Editing a nanobody against a DUF1934 protein

The target is a DUF1934-containing protein from Fructilactobacillus florum, or possibly one domain of it. The site is mostly a face of beta strands, with a hydrophobic patch beside several arginines.

Target sequence: MIEKNATIPVQVKLTTTVTQQGDTTTHHFVETGQLGQIQGTWYLRFQETTGHQTVPVSFRFDNQKQVRLLRNGENRLNFLFRDQAETENQYRTPFGLVKLQLKTQALHLDFDVEAAVGAFEVCYQLRQGGDPVGDYQIKLQFNS

Starting nanobody: EVQLVESGGGLVQAGGSLRLSCVASGIDVEDYILAWYRQPPGNERDWVATILDDDTNYADSVKGRFTVSRDNAKNTLYLQMNSLEPEDTATYYCWDFFFKIWGQGTLVTVSS

Here is the predicted structure of the unmutated complex.
Amino acid sequence: MIEKNATIPVQVKLTTTVTQQGDTTTHHFVETGQLGQIQGTWYLRFQETTGHQTVPVSFRFDNQKQVRLLRNGENRLNFLFRDQAETENQYRTPFGLVKLQLKTQALHLDFDVEAAVGAFEVCYQLRQGGDPVGDYQIKLQFNS
Amino acid sequence: EVQLVESGGGLVQAGGSLRLSCVASGIDVEDYILAWYRQPPGNERDWVATILDDDTNYADSVKGRFTVSRDNAKNTLYLQMNSLEPEDTATYYCWDFFFKIWGQGTLVTVSS
Repeated sequence: MIEKNATIPVQVKLTTTVTQQGDTTTHHFVETGQLGQIQGTWYLRFQETTGHQTVPVSFRFDNQKQVRLLRNGENRLNFLFRDQAETENQYRTPFGLVKLQLKTQALHLDFDVEAAVGAFEVCYQLRQGGDPVGDYQIKLQFNS
Repeated sequence: EVQLVESGGGLVQAGGSLRLSCVASGIDVEDYILAWYRQPPGNERDWVATILDDDTNYADSVKGRFTVSRDNAKNTLYLQMNSLEPEDTATYYCWDFFFKIWGQGTLVTVSS
């Protein structure tokens, strides 16, 4: 059976936590998104809305140990999370490209594909040129 | 309104090459999950390739012969098809994951 182009609307709850120099900030988003599979690969697409700004966000769930995040806000982030690994990632700012070292410390992914329900959690660190930038956590939940 | 318009199809001999274009409006191709599908005569649409940002995935039948790329300034997605075979004969479509929009397609015929 070929599941071509089937996507369904889901409610998305996103919590992001940033810790920099002892200061911790948490953001919460509740949005409607689209969940679907393209030839065995699961994608979740939604838009973050904050005030008058809308930011497209895409997750690609490669497997239980690897997830990609694209977020195109004021800065364009394209992060690869690979469990227990370090990846080199770039983000685009209005003032140029910045190279970041991303160390994935913990990654959990739990999909129930029949119920269209899932959870993703990642804890990671960013460094620029070897210098610490911060510690991050993403908690993502979605349901139909 | 989101629209996708394919072009570049035609008749080509086996072993030849062809580049298809998908011009988008209403979305920025760099921010969306986009795909190429193809429908051989008398058959269902089959997945060919998917692109998210710079990451591409391909069907096994086209891997090594087809390449997806984009030009953000022209808001256009490309499918470069090399080493074409008669089995590649199909109408080729681009598709958007989020809005579930199809283009109208462009016909590729590969002759022996």

Numbering runs sequentially along each chain, without an antibody scheme. Every structure and outcome here is computed, and none has experimental confirmation.

At the start, the binder's Glu30 and Asp31 in CDR1 and Asp53 and Asp55 in CDR2 pair with target arginines. Its Phe97 in CDR3 lies across target Gly36, Ile38 and Tyr43, while its framework meets target Lys4 and Asn5. All edits are to the binder.

1. Changing aspartate 31 to asparagine, aspartate 53 to asparagine and aspartate 55 to glutamate is predicted to be very harmful to binding. Binder Asp31 and Asp53 both form salt bridges with target Arg76, which neutral amides cannot do, and glutamate lengthens the side chain facing target Arg60 and Arg68. Lost charge is a plausible cause, but the variant has no reliable pose to inspect.

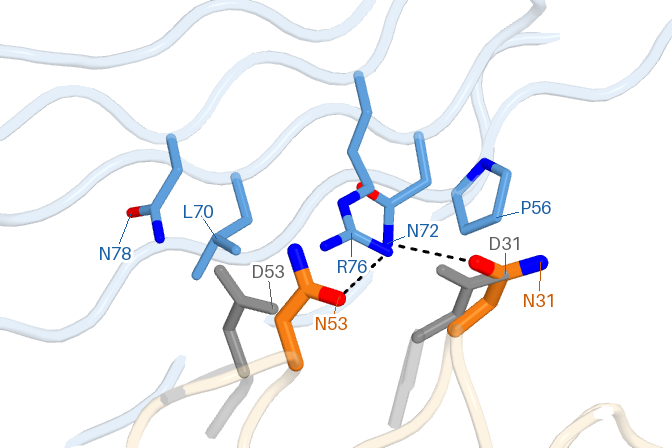
Aspartates 31 and 53 to asparagine near target Asn72, Arg76 and Asn78, with old side chains gray, new ones orange and target residues blue. Throughout, dashed lines are the polar contacts of just the one model drawn; the text goes by what most predictions agree on, which may be fewer bonds.

2. The computed verdict on isoleucine 33 to valine, aspartate 55 to glycine and phenylalanine 97 to alanine is a large setback. These edits trim a residue touching target Tyr43, delete the acid pairing with target Arg60 and Arg68, and remove the ring covering the hydrophobic patch. The complex cannot be modelled confidently, and the blame cannot be divided.

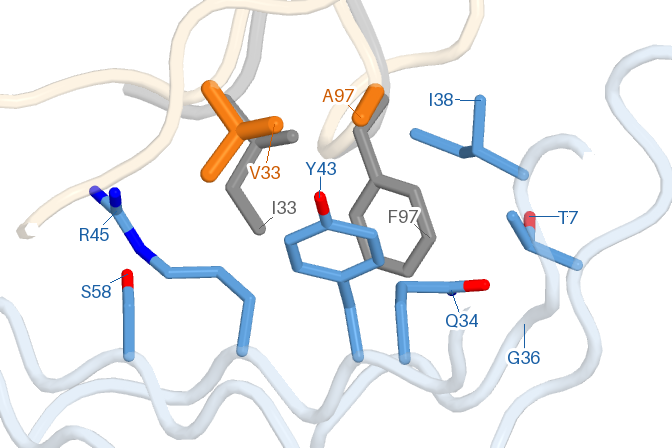
Phenylalanine 97 to alanine and isoleucine 33 to valine, overlaid on the earlier pose near target Gly36, Ile38 and Tyr43.

3. With aspartate 31 to tryptophan, aspartate 53 to glutamine and aspartate 55 to tyrosine, the modelled nanobody seems a much weaker binder. Its Trp31 rests against target Leu70, Asn72 and Arg76, and its Gln53 and Tyr55 both hydrogen-bond to target Asn78. However, all three positions lose their salt bridges, suggesting that bulk and neutral hydrogen bonds replace charge poorly here.

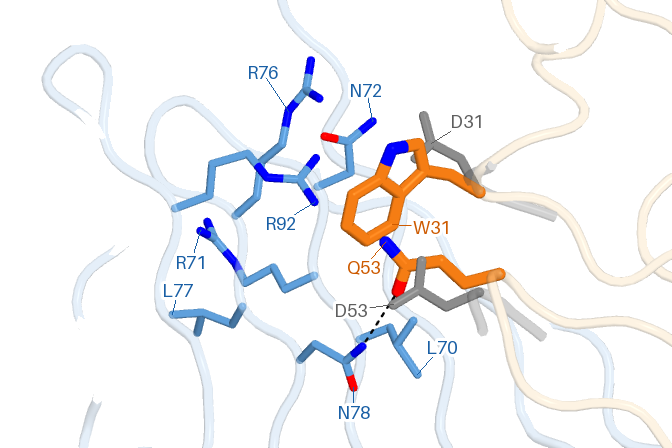
Aspartate 31 to tryptophan and aspartate 53 to glutamine near target Leu70, Asn72, Arg76 and Asn78.

4. For aspartate 31 to threonine, phenylalanine 97 to leucine and phenylalanine 98 to lysine, the prediction is weaker binding. Binder Thr31 lacks the bridge to target Arg76, Leu97 covers less surface, and Lys98 gives up the ring's contacts with target Gln34 and Arg45. The pose also shifts. A positive side chain may be unwelcome near that arginine, though this trial does not isolate it.

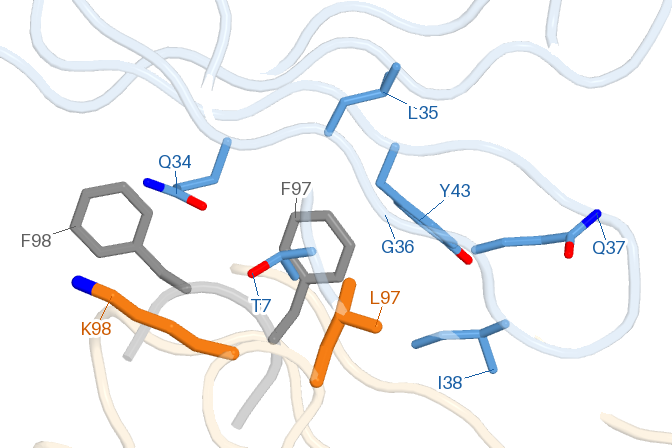
Phenylalanine 97 to leucine and phenylalanine 98 to lysine near target Thr7, Gln34 and Ile38.

5. Adding glutamate 30 to serine, aspartate 31 to glutamate and threonine 50 to glycine greatly loosens the predicted grip. The edits remove the acid paired with target Arg92, lengthen one paired with target Arg76 and strip a CDR2 side chain from target Ile38. Any could matter, and no trustworthy pose emerges.

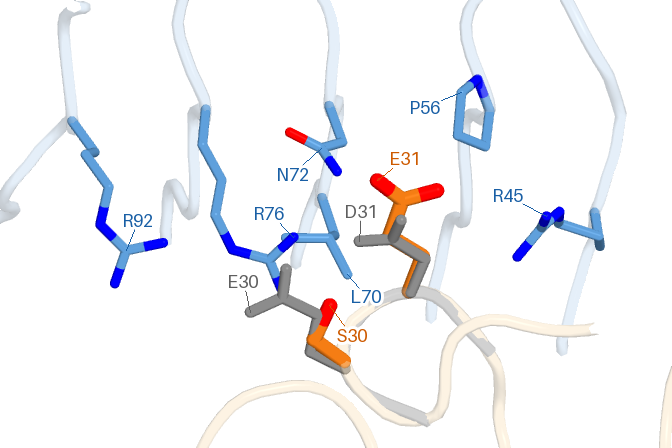
Aspartate 31 to glutamate and glutamate 30 to serine, overlaid on the earlier pose near target Asn72, Arg76 and Arg92.

6. Changing glutamate 30 to glycine, tyrosine 32 to tryptophan and leucine 52 to glutamine is predicted to harm binding. Binder Gly30 keeps the backbone hydrogen bond to target Arg76 but loses the bridge to target Arg92. Binder Trp32 touches target Arg45 without tyrosine's hydrogen bond. In CDR2, Gln52 hydrogen-bonds to target Ser58 but leaves target Leu70, perhaps a poor trade for hydrophobic packing.

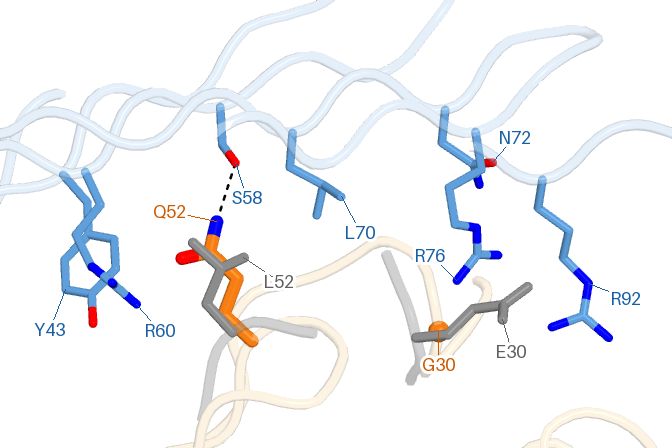
Leucine 52 to glutamine and glutamate 30 to glycine near target Ser58, Leu70, Arg76 and Arg92.

7. The computed verdict on aspartate 55 to threonine and asparagine 57 to glutamate is an improvement. Binder Asn57 only grazes target Tyr43, whereas Glu57 hydrogen-bonds to target Thr41 and takes over the salt bridge to target Arg60. Binder Thr55 holds target Arg68 through a hydrogen bond. This wider polar network in CDR2 may explain the gain, and both edits carry forward.

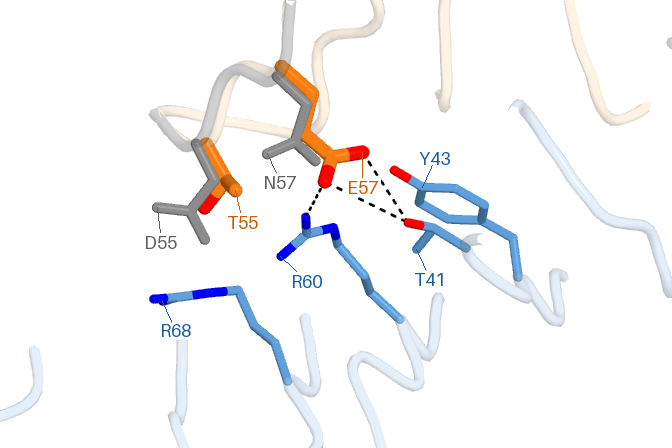
Aspartate 55 to threonine and asparagine 57 to glutamate near target Thr41, Tyr43, Arg60 and Arg68.

8. With isoleucine 33 to tyrosine, leucine 52 to phenylalanine and phenylalanine 97 to tryptophan, the modelled variant seems far weaker than the best design so far. Three side chains on or near target Tyr43 grow at once. Crowding is plausible, but without a dependable pose it remains a guess.

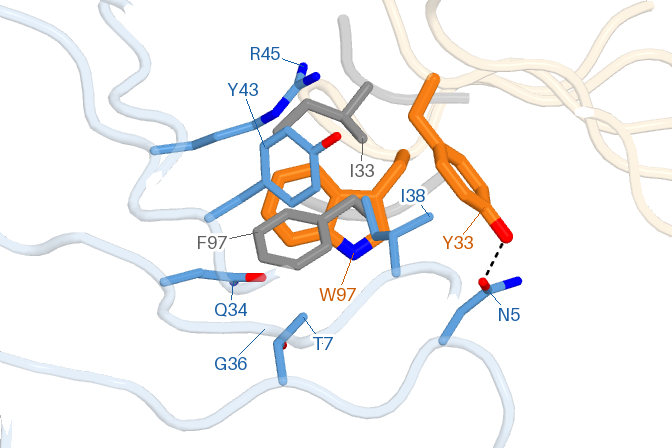
Phenylalanine 97 to tryptophan and isoleucine 33 to tyrosine near target Gly36, Ile38, Tyr43 and Arg45.

9. For leucine 52 to phenylalanine, threonine 55 to aspartate and phenylalanine 98 to tryptophan, the prediction is tighter binding. Binder Phe52 keeps target Ser58 and Leu70 and adds target Tyr43, Arg60 and Arg68. The restored Asp55 bridges both arginines again, and the binder's Trp98 extends from target Gln34 and Arg45 to Gly33 and Phe46. Broader rings probably suit these strand surfaces, although no edit earns sole credit. All three carry forward alongside Glu57.

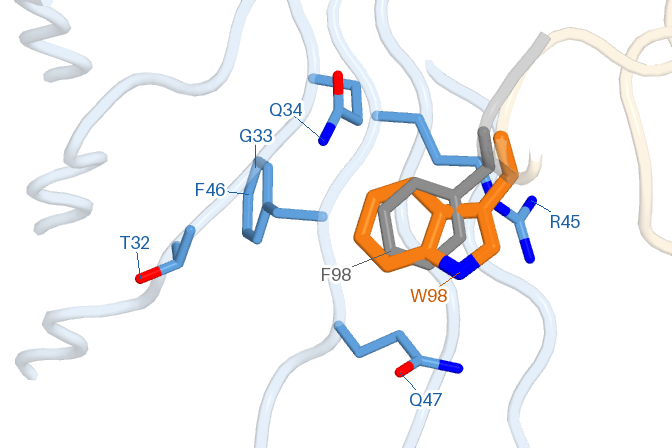
Phenylalanine 98 to tryptophan near target Gly33, Gln34, Arg45 and Phe46.

10. Adding tyrosine 32 to serine and phenylalanine 97 to leucine to the best design so far leaves its predicted grip about the same. Binder Ser32 lets go of target Arg45, while Leu97 retains target Thr7, Gly36, Ile38 and Tyr43. Covering that core may be enough in this background. Neither edit is kept.

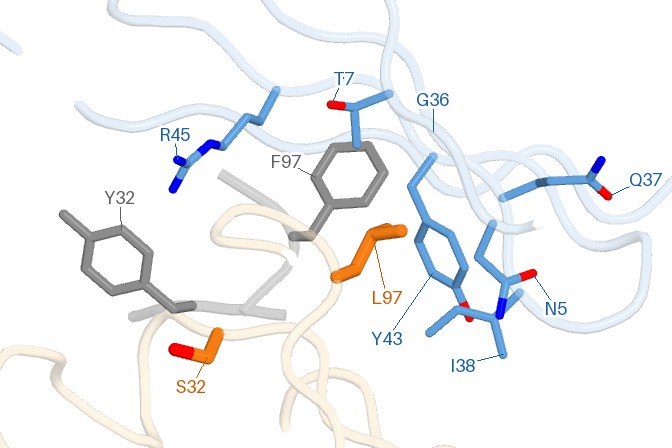
Phenylalanine 97 to leucine and tyrosine 32 to serine near target Ile38, Tyr43 and Arg45.

11. Changing aspartate 28 to proline, isoleucine 33 to valine and phenylalanine 97 to leucine is predicted to matter little for binding. Position 28 in CDR1 has no lasting target contact either way, binder Val33 still reaches target Tyr43, and the leucine again covers the hydrophobic patch. The edits are not retained.

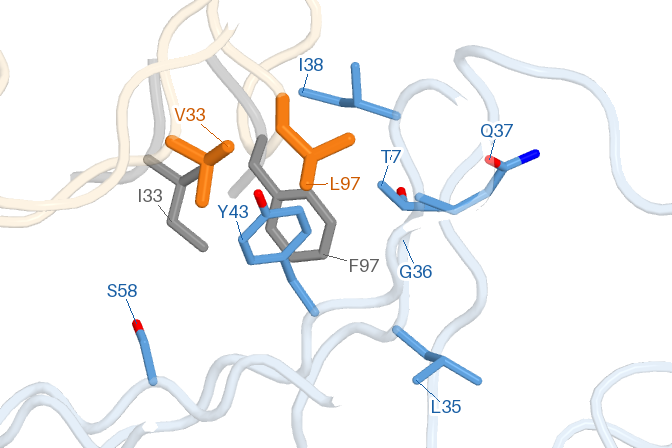
Phenylalanine 97 to leucine and isoleucine 33 to valine near target Gly36, Ile38 and Tyr43.

12. The computed verdict on tyrosine 32 to arginine, phenylalanine 97 to glutamate and lysine 100 to histidine is a major setback. No reliable pose results. In the old one, the edits would put a positive charge beside target Arg45, set an acid on the hydrophobic patch and alter a CDR3 contact with target Thr7. The first two look chemically costly.

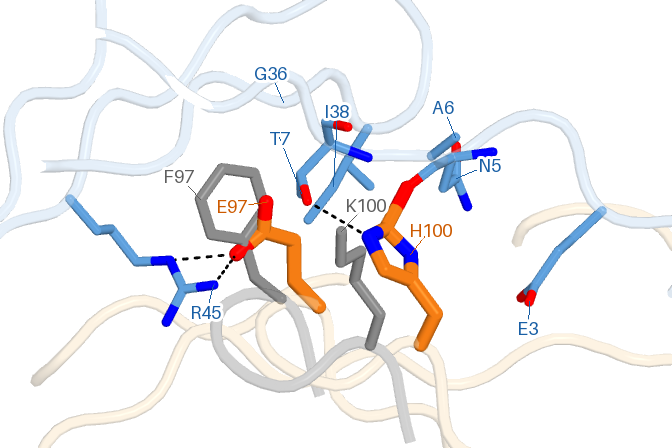
Phenylalanine 97 to glutamate and lysine 100 to histidine near target Thr7, Ile38 and Arg45.

13. With isoleucine 33 to valine and phenylalanine 97 to leucine, the modelled variant seems to bind about as well as the best design so far, which stays in place. Both smaller side chains still touch target Tyr43. Comparison with trial 11 suggests that binder Pro28 makes little difference alongside this pair.

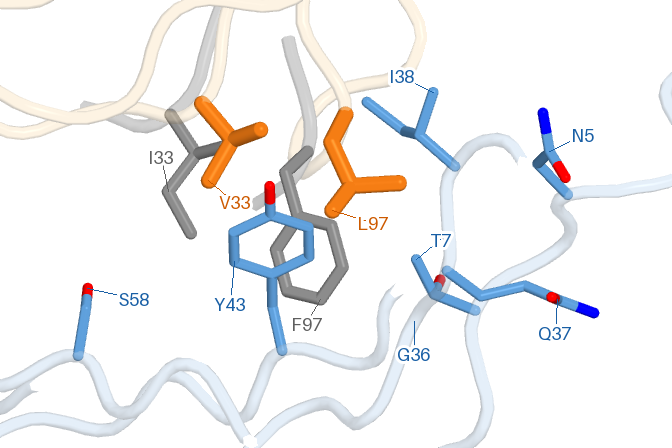
Phenylalanine 97 to leucine and isoleucine 33 to valine near target Thr7, Ile38, Tyr43 and Ser58.

14. For isoleucine 33 to valine and aspartate 54 to glutamate, the prediction is weaker binding. Binder Val33 keeps target Tyr43, and position 54 in CDR2 has no steady partner before or after. Elsewhere, binder Asp53 loses target Leu70 and binder Phe97 loses target Gln34, but other contacts appear, leaving the cause unclear.

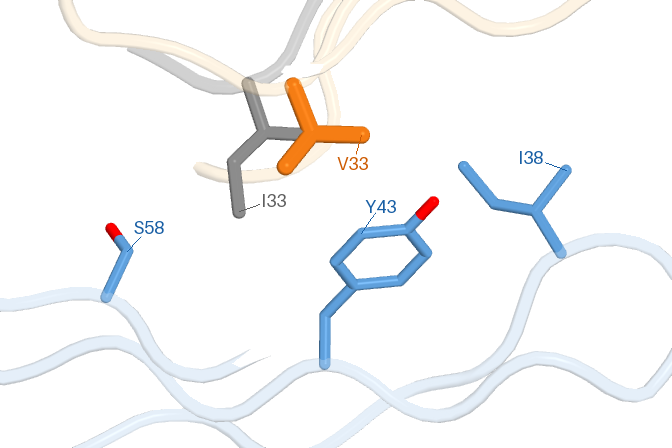
Isoleucine 33 to valine near target Ile38, Tyr43 and Ser58.

15. Adding aspartate 28 to proline and isoleucine 33 to valine sharply loosens the predicted grip. Contacts at both positions are unchanged, and target Arg76 swaps a bridge with binder Glu30 for one with binder Asp53, which hardly explains so large a drop. Trial 11 differs only by having Leu97, so these edits seem to depend on their company.

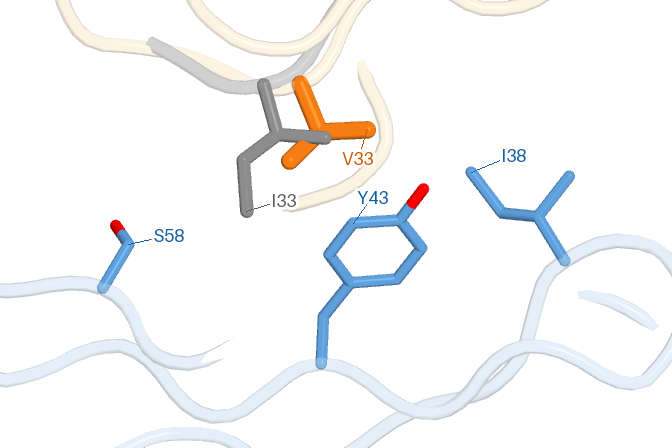
Isoleucine 33 to valine beside target Ile38, Tyr43 and Ser58.

16. Changing aspartate 54 to glutamate and phenylalanine 97 to leucine is predicted to harm binding. Binder Leu97 makes the same contacts as in the neutral trials, and Glu54 only brushes target Asn78 and Arg92. Together with trial 14, this casts suspicion on the glutamate without revealing a mechanism.

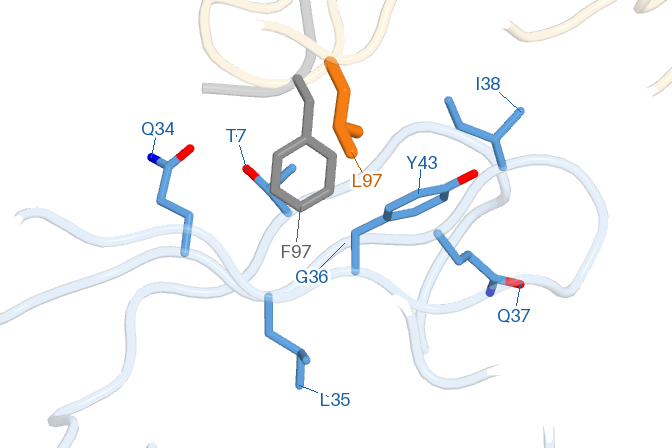
Phenylalanine 97 to leucine near target Thr7, Gly36, Ile38 and Tyr43.

17. The computed verdict on glutamate 57 to leucine and tryptophan 95 to aspartate is a severe setback. Trp95 in CDR3 lies against target Asn5 and Ile38, whereas aspartate only skims target Lys4. The pose moves, and binder Trp47 and Thr50 also lose target Ile38. Binder Glu57 makes only light contact by this stage, so the missing ring is the likelier cause.

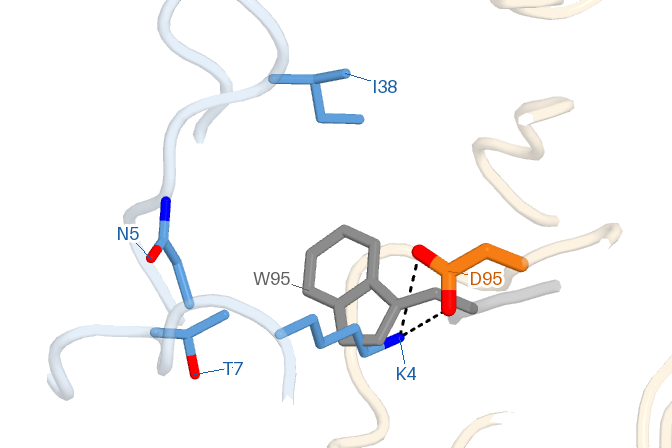
Tryptophan 95 to aspartate near target Lys4, Asn5, Thr7 and Ile38.

The best design overall comes from trial 9. It differs from the start by leucine 52 to phenylalanine, asparagine 57 to glutamate and phenylalanine 98 to tryptophan, and is predicted to bind better, with a confidently modelled interface.

Final sequence: EVQLVESGGGLVQAGGSLRLSCVASGIDVEDYILAWYRQPPGNERDWVATIFDDDTEYADSVKGRFTVSRDNAKNTLYLQMNSLEPEDTATYYCWDFWFKIWGQGTLVTVSS

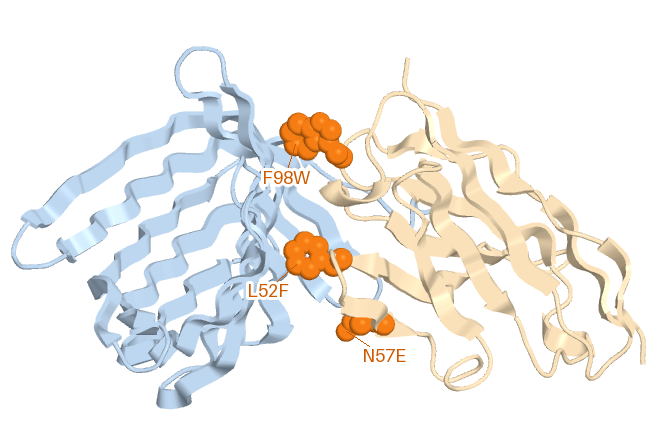
The whole final complex, with the target pale blue, the binder pale orange and side chains that differ from the start as orange spheres.

For this target, the predictions favor acids facing the arginines and hydrophobic side chains covering the neighboring strands. On the charged side, that means binder Glu30, Asp31 and Asp53 around target Arg76, and binder Asp55 at target Arg60 and Arg68, although Thr55 works when paired with Glu57. For packing, they favor binder Phe52 between target Tyr43 and Leu70, binder Trp95 on target Ile38, and binder Trp98 along target Gln34 and Arg45. Binder position 97 suits phenylalanine or, in several backgrounds, leucine.

The predictions argue against removing several acids together, putting charge at binder positions 95, 97 or 98, or enlarging 33 and 97 at once. They also favor keeping binder Asp54 and Ile33, since Val33 is tolerated only alongside Leu97. All these preferences are inferred from combined edits and may shift in another background.